Engineer: How does a nanobody grip a helix crowded with carboxylates, which are costly to take out of water, yet also bearing a tryptophan and a few small residues? The site belongs to a tail fiber assembly protein from Enterobacteriaceae.

The target sequence is MAASPKKARLREQADGEISWLQDAVSENMATAEEISALSEWRKYRVLLMRVDINQAPDILWPTKPNT

The starting nanobody is QVQLQESGGGLVQAGGSLRLSCAASGSDVSINYVTWYRQAPGKQREWVATMKPDGTAHYASSVEGRFTLSRDNAKNTVYLQMNSLKPEDTAVYYCNLFEGGRQYWGQGTQVTVSS

Structure prediction before any mutation:
């Protein structure tokens, strides 16, 4: 997968995870695992947004959280 | 243009069951996050359940064990099976799809659970 579409797809996934997790946590309906997952997805998104796609093919992609 | 159509709401006695449908067009439920929310009169909207693209589901603690999400990719539809309904479940239920950094909402379907 080319780097620009890959970064966009990964960002979309992170935003989707954070969207529902944020609601679950803020409404006190989340499990302990989901609270931890929200923190991990937010950290991942920060790292992802720092990826420089102009370094292709030598791009170091951050590791996704374990769902 | 992404559009969501909820259906399946109605009046049911406590302990009964309903199945809600969220049919999507202009977007693909199999690759996007689809979430059910609900809002009772005079209360803020609350999260109910989320279907992830990979097919796993998460539920609010207030509905876990009673509600089940499923998905039919051929019909581009997500279902919310609601069992053991309580009067507290009375609300308008909204389907939400997250795509491209935006949330898309249906018009809502009324669920009324009588005691």
């Amino acid at each position: 997968m080319a780097a620009s579409p890959k970064k966009a797809r990964l960002r979309e996934q992170a935003d989707g995870e954070i969207s529902w997790l944020q609601d679950a946590v803020s409404e006190n309906m989340a499990t302990a695992e989901e609270i931890s997952a929200l923190s991990e997805w937010r950290k991942y998104r920060v790292l992802l947004m720092r990826v420089d796609i102009n370094q292709a093919p030598d791009i170091l992609w951050p590791t996704k959280p374990n769902t | 243009q992404v559009q969501l159509q909820e259906s399946g709401g109605g009046l049911v006695q406590a302990g009964g069951s309903l199945r809600l449908s969220c049919a999507a067009s202009g977007s693909d439920v199999s690759i996007n996050y689809v979430t059910w929310y609900r809002q009772a009169p005079g209360k803020q909207r609350e999260w109910v359940a989320t279907m992830k693209p990979d097919g796993t589901a998460h539920y609010a603690s207030s509905v876990e064990g009673r509600f089940t999400l499923s998905r039919d990719n051929a019909k581009n539809t997500v279902y919310l099976q609601m069992n053991s309904l309580k009067p507290e479940d009375t609300a308008v239920y909204y389907c939400n799809l997250f795509e491209g950094g935006r949330q898309y909402w249906g018009q809502g379907t009324q669920v009324t659970v009588s005691s």

Analyst: Every structure and outcome here is a computational prediction, with no measurement to confirm it. Numbering is sequential along each chain, without an antibody scheme.

At the start, the binder's CDR3 lies by target E12, D15, G16 and S19. Binder Y33 in CDR1 and K52 in CDR2 meet target E17, while binder Y33, W47, T50 and H58 surround target W20. The framework reaches target D23, A24, E27 and M29.

Engineer: The first trial edits the binder with N32G+K52I+F98W. N32 grazes target E12, K52 forms a salt bridge with E17, and F98 rests on D15, G16 and S19. What happens?

Analyst: The modelled interface deteriorates sharply, and no reliable pose emerges. Isoleucine cannot keep the salt bridge, a plausible cause, but the edits are not separated.

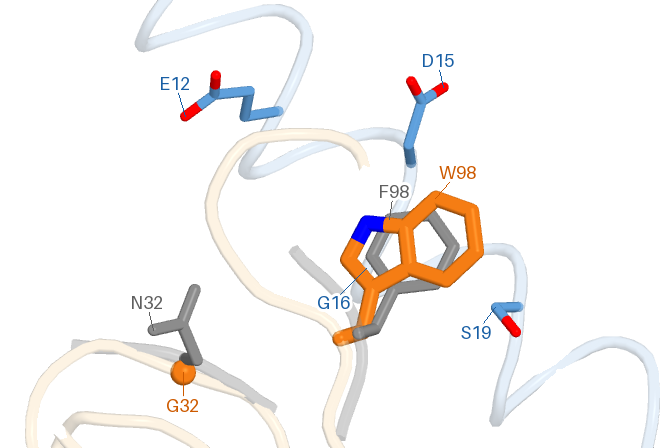
Binder edits F98W and N32G near target E12, D15, G16 and S19, with old side chains gray, new ones orange and target residues blue. Only one of the repeated predictions is pictured each time, with dashes for its possible hydrogen bonds; the discussion ignores those that don't recur across predictions.

Engineer: What about F98R alone, replacing that same ring over target D15, G16 and S19?

Analyst: It ranks higher and becomes the current lead. R98 lies against target S19 and hydrogen-bonds to it, and its charge probably suits the acidic surroundings. Contacts shift elsewhere too: binder Y33 leaves target W20, and binder W47 gains D23 while losing M29 and its bond to E27.

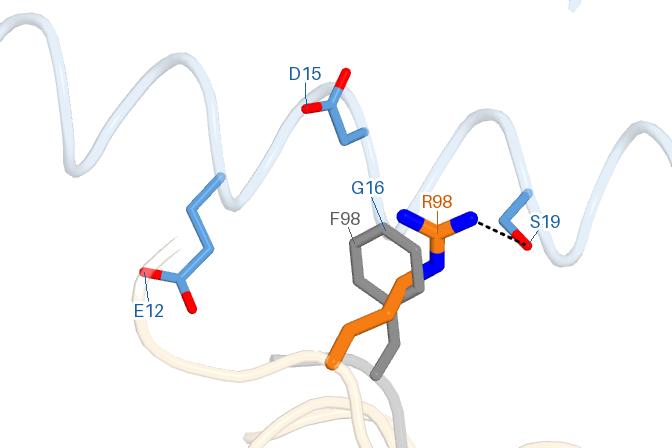
Binder edit F98R beside target E12, D15, G16 and S19.

Engineer: In CDR3, E99 only brushes target E12, and Q103 now has no steady partner. How does E99R+Q103H fare?

Analyst: It is predicted to be deleterious. R99 still only brushes E12, and H103 finds no partner. The charge reversal looks sensible, and the contacts do not explain the loss.

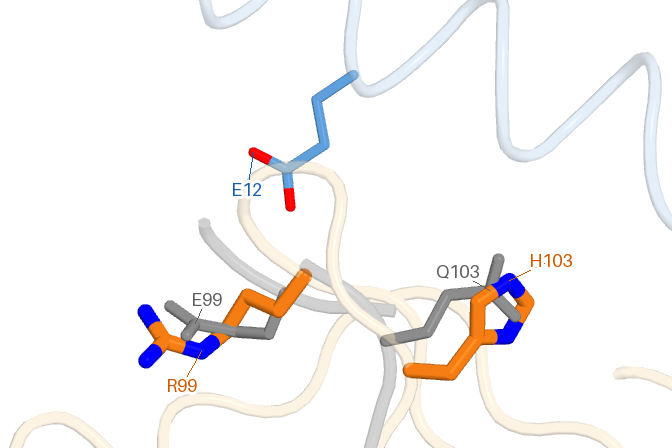
Binder edits E99R and Q103H with target E12.

Engineer: K52L+T56S+E99R changes the lysine paired with target E17, a CDR2 threonine without a steady contact, and the glutamate near E12.

Analyst: That ranks far lower, with no dependable placement. Leucine may leave E17 without a countercharge, though the other edits could contribute.

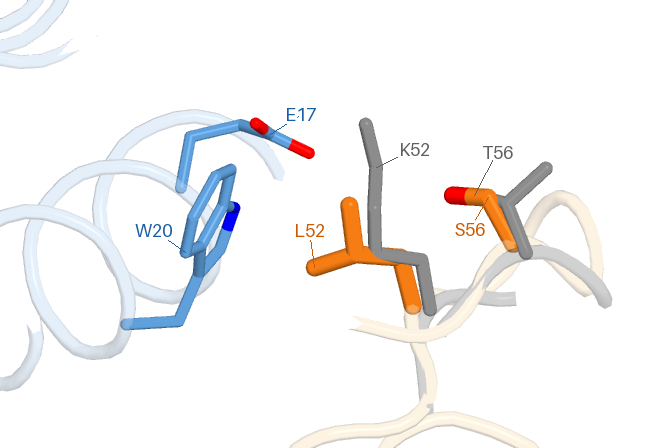
Binder edits K52L and T56S, overlaid on the earlier design's pose, with target E17 and W20.

Engineer: And R98S+G101Y? R98 bonds to target S19, while G101 in CDR3 skims E12.

Analyst: The modelled interface deteriorates greatly, and the pose is uncertain. Serine gives up reach and charge, and tyrosine may restrict a flexible loop. Either could matter.

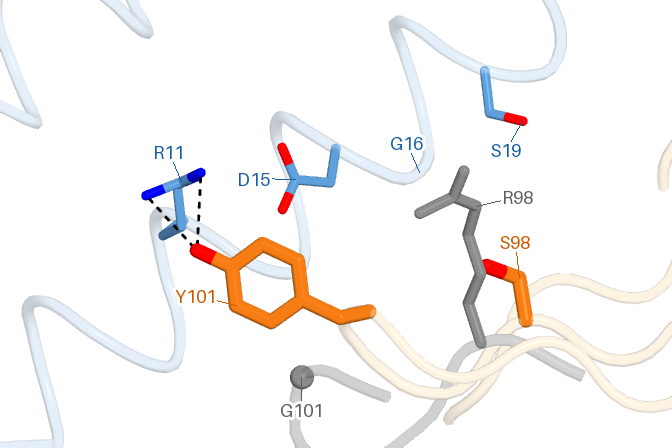
Binder edits R98S and G101Y with target R11, D15, G16 and S19.

Engineer: T35K+E99N+G101N involves light contacts: T35 in CDR1 with target D23, and the other two with E12.

Analyst: It is predicted to be strongly deleterious, leaving no trustworthy contacts to read. Lysine might not fit at 35 despite the nearby acid, or the loop may need its glycine.

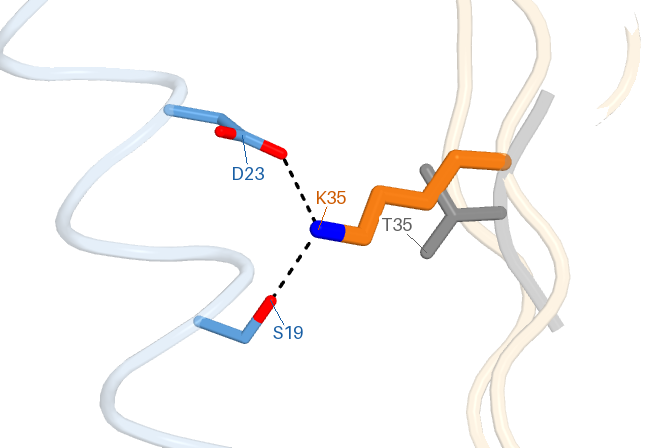
Binder edit T35K near target S19 and D23.

Engineer: In H58V+R98L, the CDR2 histidine lies against target W20 and the arginine bonds to S19. Which way does it go?

Analyst: The modelled interface improves, and both edits enter the current lead. V58 keeps the W20 contact, while L98 settles against target D15. Compact nonpolar side chains may fit these surfaces well, but neither edit can take the credit alone.

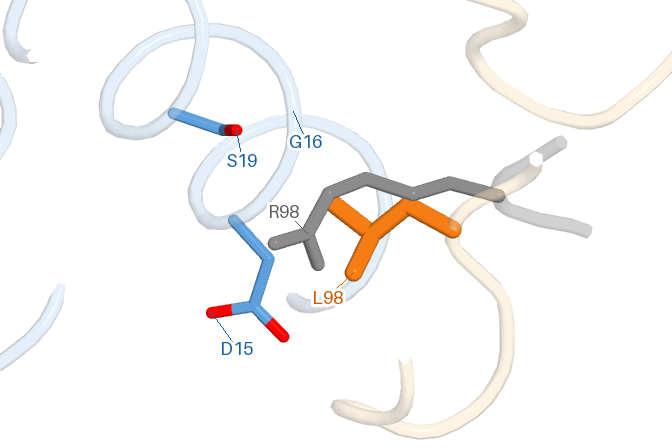
Binder edit R98L with target D15, G16 and S19.

Engineer: Next is G100A+G101R in CDR3. The G100 backbone hydrogen-bonds to target E12, and G101 lightly meets E12 and D15.

Analyst: It ranks much lower. A100 keeps the backbone bond, but R101 presses against target R11, and binder E99 comes close to target E12. Repulsion within these like-charged pairs is a likely contributor. Even an acidic site can have a positive edge.

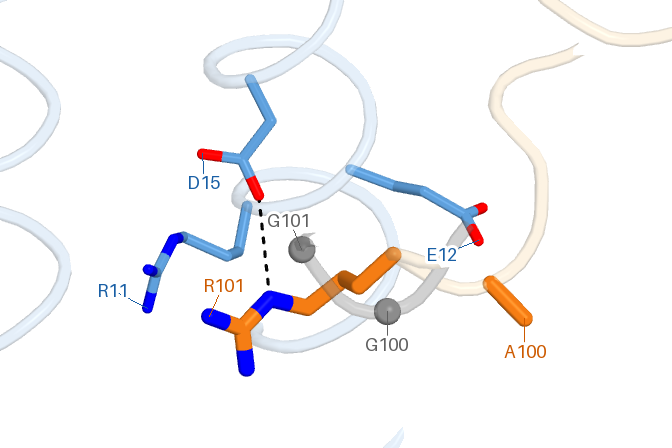
Binder edits G101R and G100A with target R11, E12 and D15.

Engineer: What of T50D+V58P+L98N? T50 and V58 both touch target W20, and L98 touches D15.

Analyst: The set is predicted to be highly deleterious, and no convincing pose remains. Possible costs include a carboxylate against the indole, a proline disturbing the strand, and lost nonpolar contact at 98.

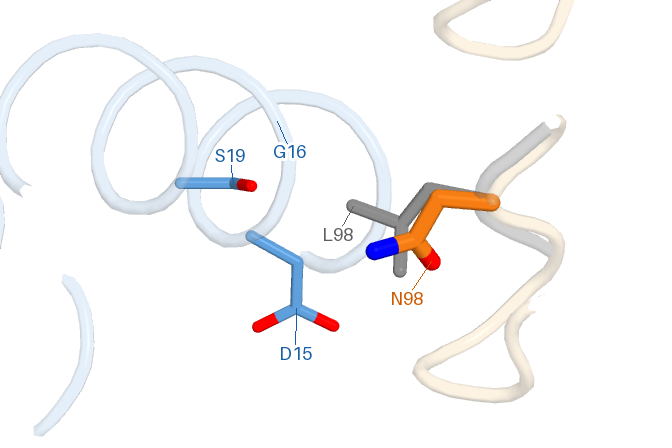
Binder edit L98N, overlaid on the earlier design's pose, with target D15, G16 and S19.

Engineer: K52V comes alone. In the current lead, K52 lies along target E17 and W20 and forms the salt bridge with E17.

Analyst: The modelled interface deteriorates severely, with no reliable placement. This isolates position 52. Lysine probably serves twice, laying its carbon chain on the tryptophan and offering its charge to the glutamate, whereas valine is short and uncharged.

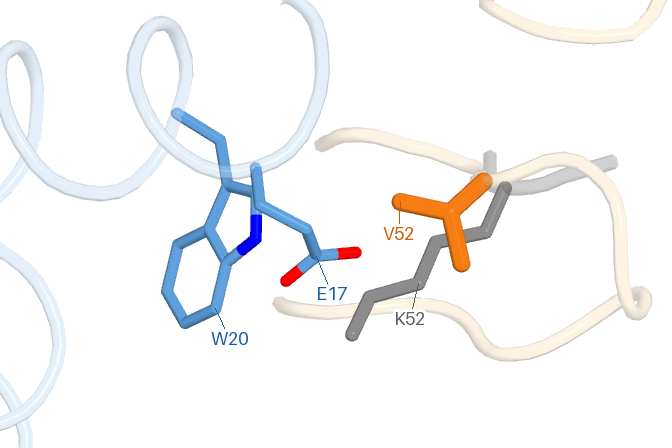
Binder edit K52V, overlaid on the earlier design's pose, with target E17 and W20.

Engineer: How about V34M+E99R+Q103H? V34 in CDR1 has no steady target contact, E99 grazes target E12, and Q103 grazes S19.

Analyst: It is predicted to be beneficial, so all three join the current lead. R99 now rests against E12, plausibly helped by opposite charge. M34 has no steady partner, and H103 only grazes S19. Since E99R+Q103H ranks lower in the earlier setting, the difference may come from M34, from having V58 and L98, or from both.

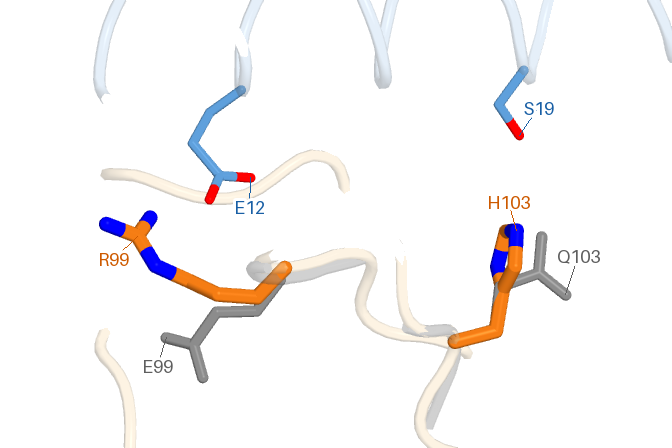
Binder edits E99R and Q103H with target E12 and S19.

Engineer: K52R+L98Y+G100Q changes the lysine on target E17 and W20, the leucine on D15, and the glycine bonded to E12.

Analyst: This ranks lower. R52 keeps the salt bridge but loses W20, Y98 covers target D15, G16 and S19, and Q100 keeps the backbone bond. New contacts appear, including a salt bridge from binder R45 to target E27, yet R99 no longer rests on E12. The losses may outweigh the additions.

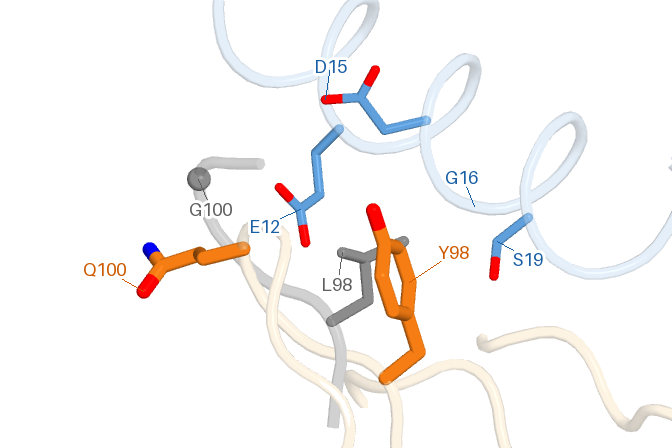
Binder edits L98Y and G100Q with target E12, D15, G16 and S19.

Engineer: Consider Y33F+R99I+G100A. Y33 lies over target Q13, G16 and E17 and hydrogen-bonds to E17. R99 and the G100 backbone both meet E12.

Analyst: The modelled interface deteriorates markedly. F33, lacking the hydroxyl, loses the E17 bond along with the Q13 contact. I99 hardly reaches E12, though A100 keeps its backbone bond. Poorer pairing with both glutamates is the likely cost.

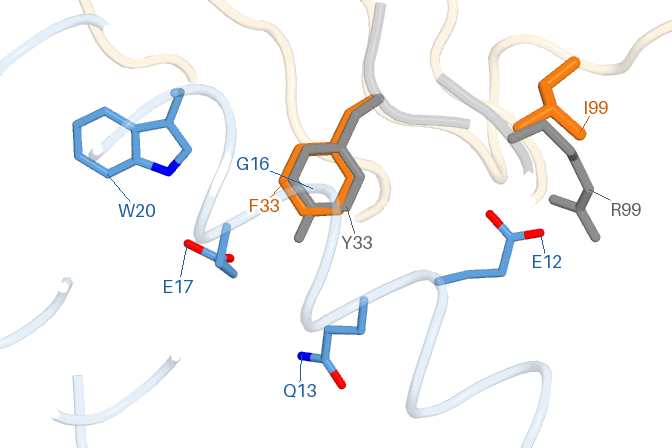
Binder edits Y33F and R99I with target E12, Q13, G16, E17 and W20.

Engineer: Y33R+K52R+V58I changes both partners of target E17 and the valine on W20. What is predicted?

Analyst: It ranks far lower, and its pose is unresolved. Two neighboring arginines may crowd or repel each other, and added charge probably cannot replace a flat ring over target G16.

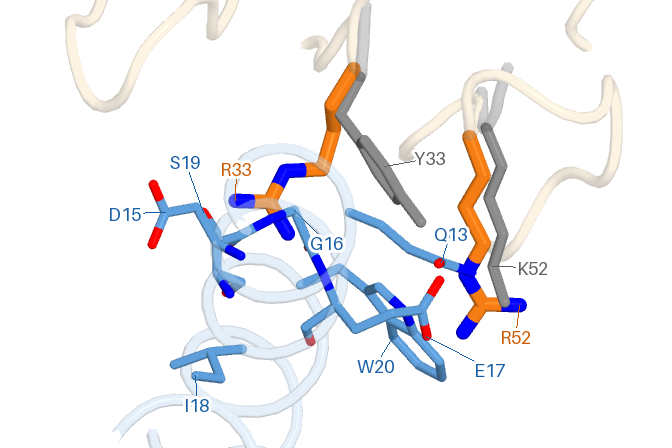
Binder edits Y33R and K52R, overlaid on the earlier design's pose, with target residues including Q13, G16, E17 and W20.

Engineer: And Y33F+L98W+R99D? The tyrosine bonds to target E17, the leucine touches D15, and the arginine touches E12.

Analyst: The combination is predicted to be very deleterious, with no credible pose. It removes a hydroxyl, adds bulk and puts an acid near E12, any of which might hurt.

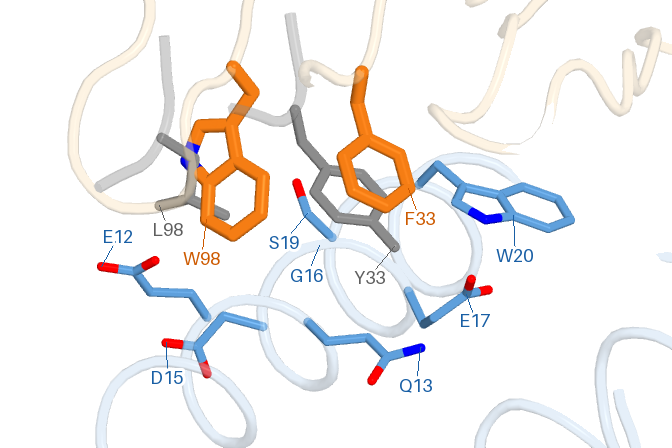
Binder edits Y33F and L98W with target residues including D15, G16, E17 and S19.

Engineer: L98F alone restores the starting residue where leucine touches target D15.

Analyst: It ranks lower. F98 spreads over target D15, G16 and S19, but binder R99 loses its hold on E12, as in the variant with Y98. An aromatic ring here may gain contact at its neighbor's expense.

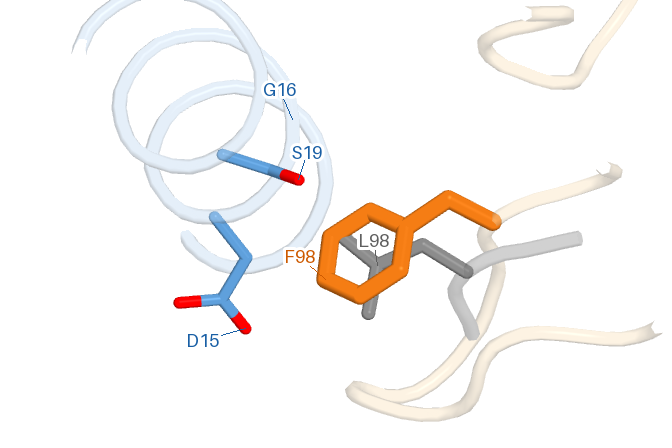
Binder edit L98F with target D15, G16 and S19.

Engineer: What happens with K52H+L98N+G100R? The lysine meets target E17 and W20, the leucine D15, and the glycine backbone E12.

Analyst: The modelled interface deteriorates steeply, and the binder cannot be placed with confidence. Histidine is shorter than lysine and mostly neutral, so a lost salt bridge is plausible, though the CDR3 edits may share the blame.

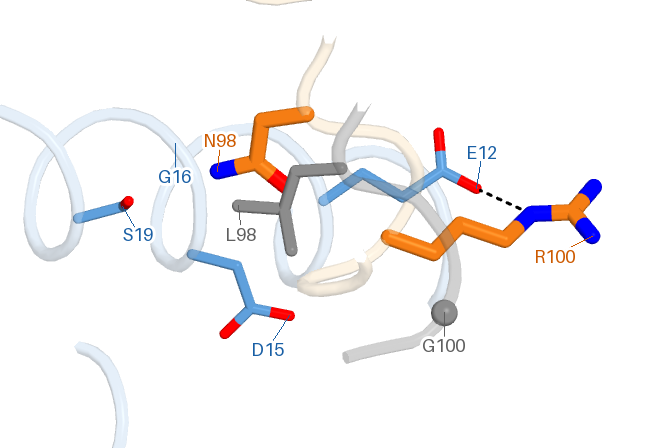
Binder edits L98N and G100R with target E12, D15, G16 and S19.

Engineer: Y33W+L98I+R99K keeps each chemical class. Y33 covers target Q13, G16 and E17 and bonds to E17, L98 meets D15, and R99 meets E12.

Analyst: It is predicted to be strongly deleterious. W33 and I98 touch the same residues as before, but the hydrogen bond from 33 to E17 is gone, K99 scarcely reaches E12, and binder G100 loses its backbone bond. Exact shape and donor placement seem to matter more than class.

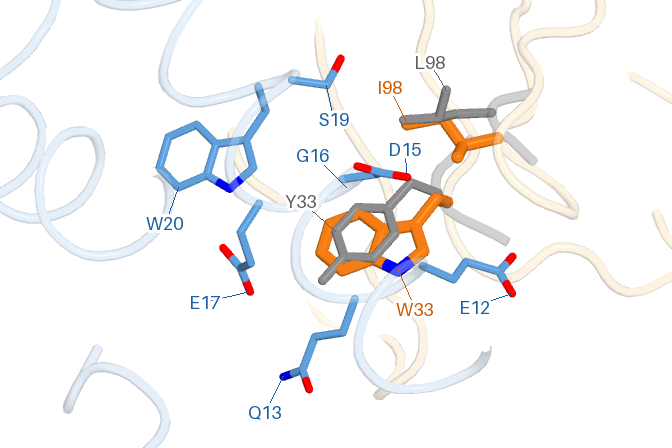
Binder edits Y33W and L98I with target residues including E12, Q13, D15, G16 and E17.

Engineer: T50I+V58S changes two CDR2 residues that lie against target W20. How does it compare?

Analyst: It ranks far lower, without a dependable pose. Isoleucine may crowd the indole while serine offers it less nonpolar surface, but their effects cannot be told apart.

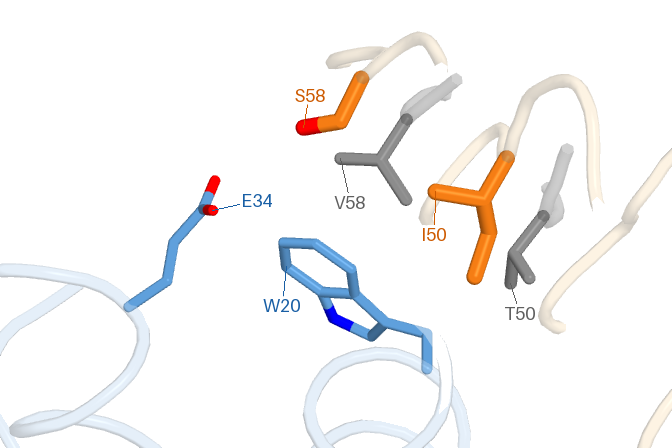
Binder edits V58S and T50I with target W20 and E34.

Engineer: Which design is best overall?

Analyst: The current lead, which carries V34M+H58V+F98L+E99R+Q103H. It ranks far higher than the start, and its interface is predicted with confidence.

Its sequence is QVQLQESGGGLVQAGGSLRLSCAASGSDVSINYMTWYRQAPGKQREWVATMKPDGTAVYASSVEGRFTLSRDNAKNTVYLQMNSLKPEDTAVYYCNLLRGGRHYWGQGTQVTVSS

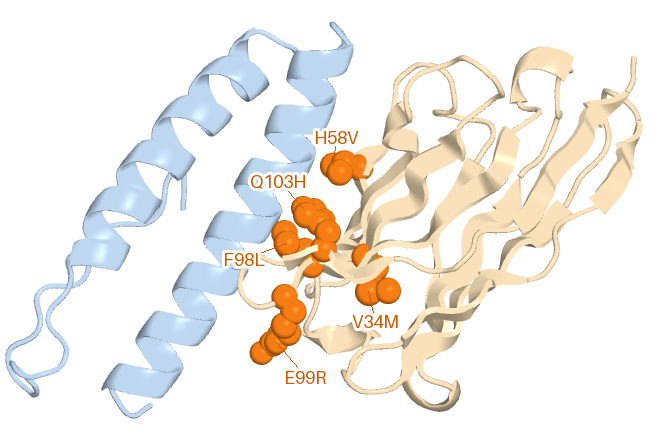
The whole final complex, with the target pale blue, the binder pale orange and side chains that differ from the start as orange spheres.

Engineer: What does this target want from a binder?

Analyst: The predictions favor well-placed partners for its acids and compact packing around W20. The clearest case is binder K52, which pairs with target E17 while lying on W20. Tyrosine is favored at 33, with its ring over target G16 and a hydrogen bond to E17, although its replacements all come with other edits. Small side chains, T50 and V58, flank W20. In the unedited framework, Y37 bonds to target D23, W47 covers W20, D23 and A24 and makes a backbone bond to E27, and A60 meets M29.

In CDR3, the predictions favor leucine at 98 against target D15, arginine at 99 against E12 in this sequence context, and glycine at 100 with its backbone bonded to E12. They argue against a short, uncharged residue at 52 and an aromatic ring at 98. Less directly, they disfavor losing the Y33 hydroxyl, putting an acid beside target W20, and replacing G101, particularly with a positive charge that approaches target R11.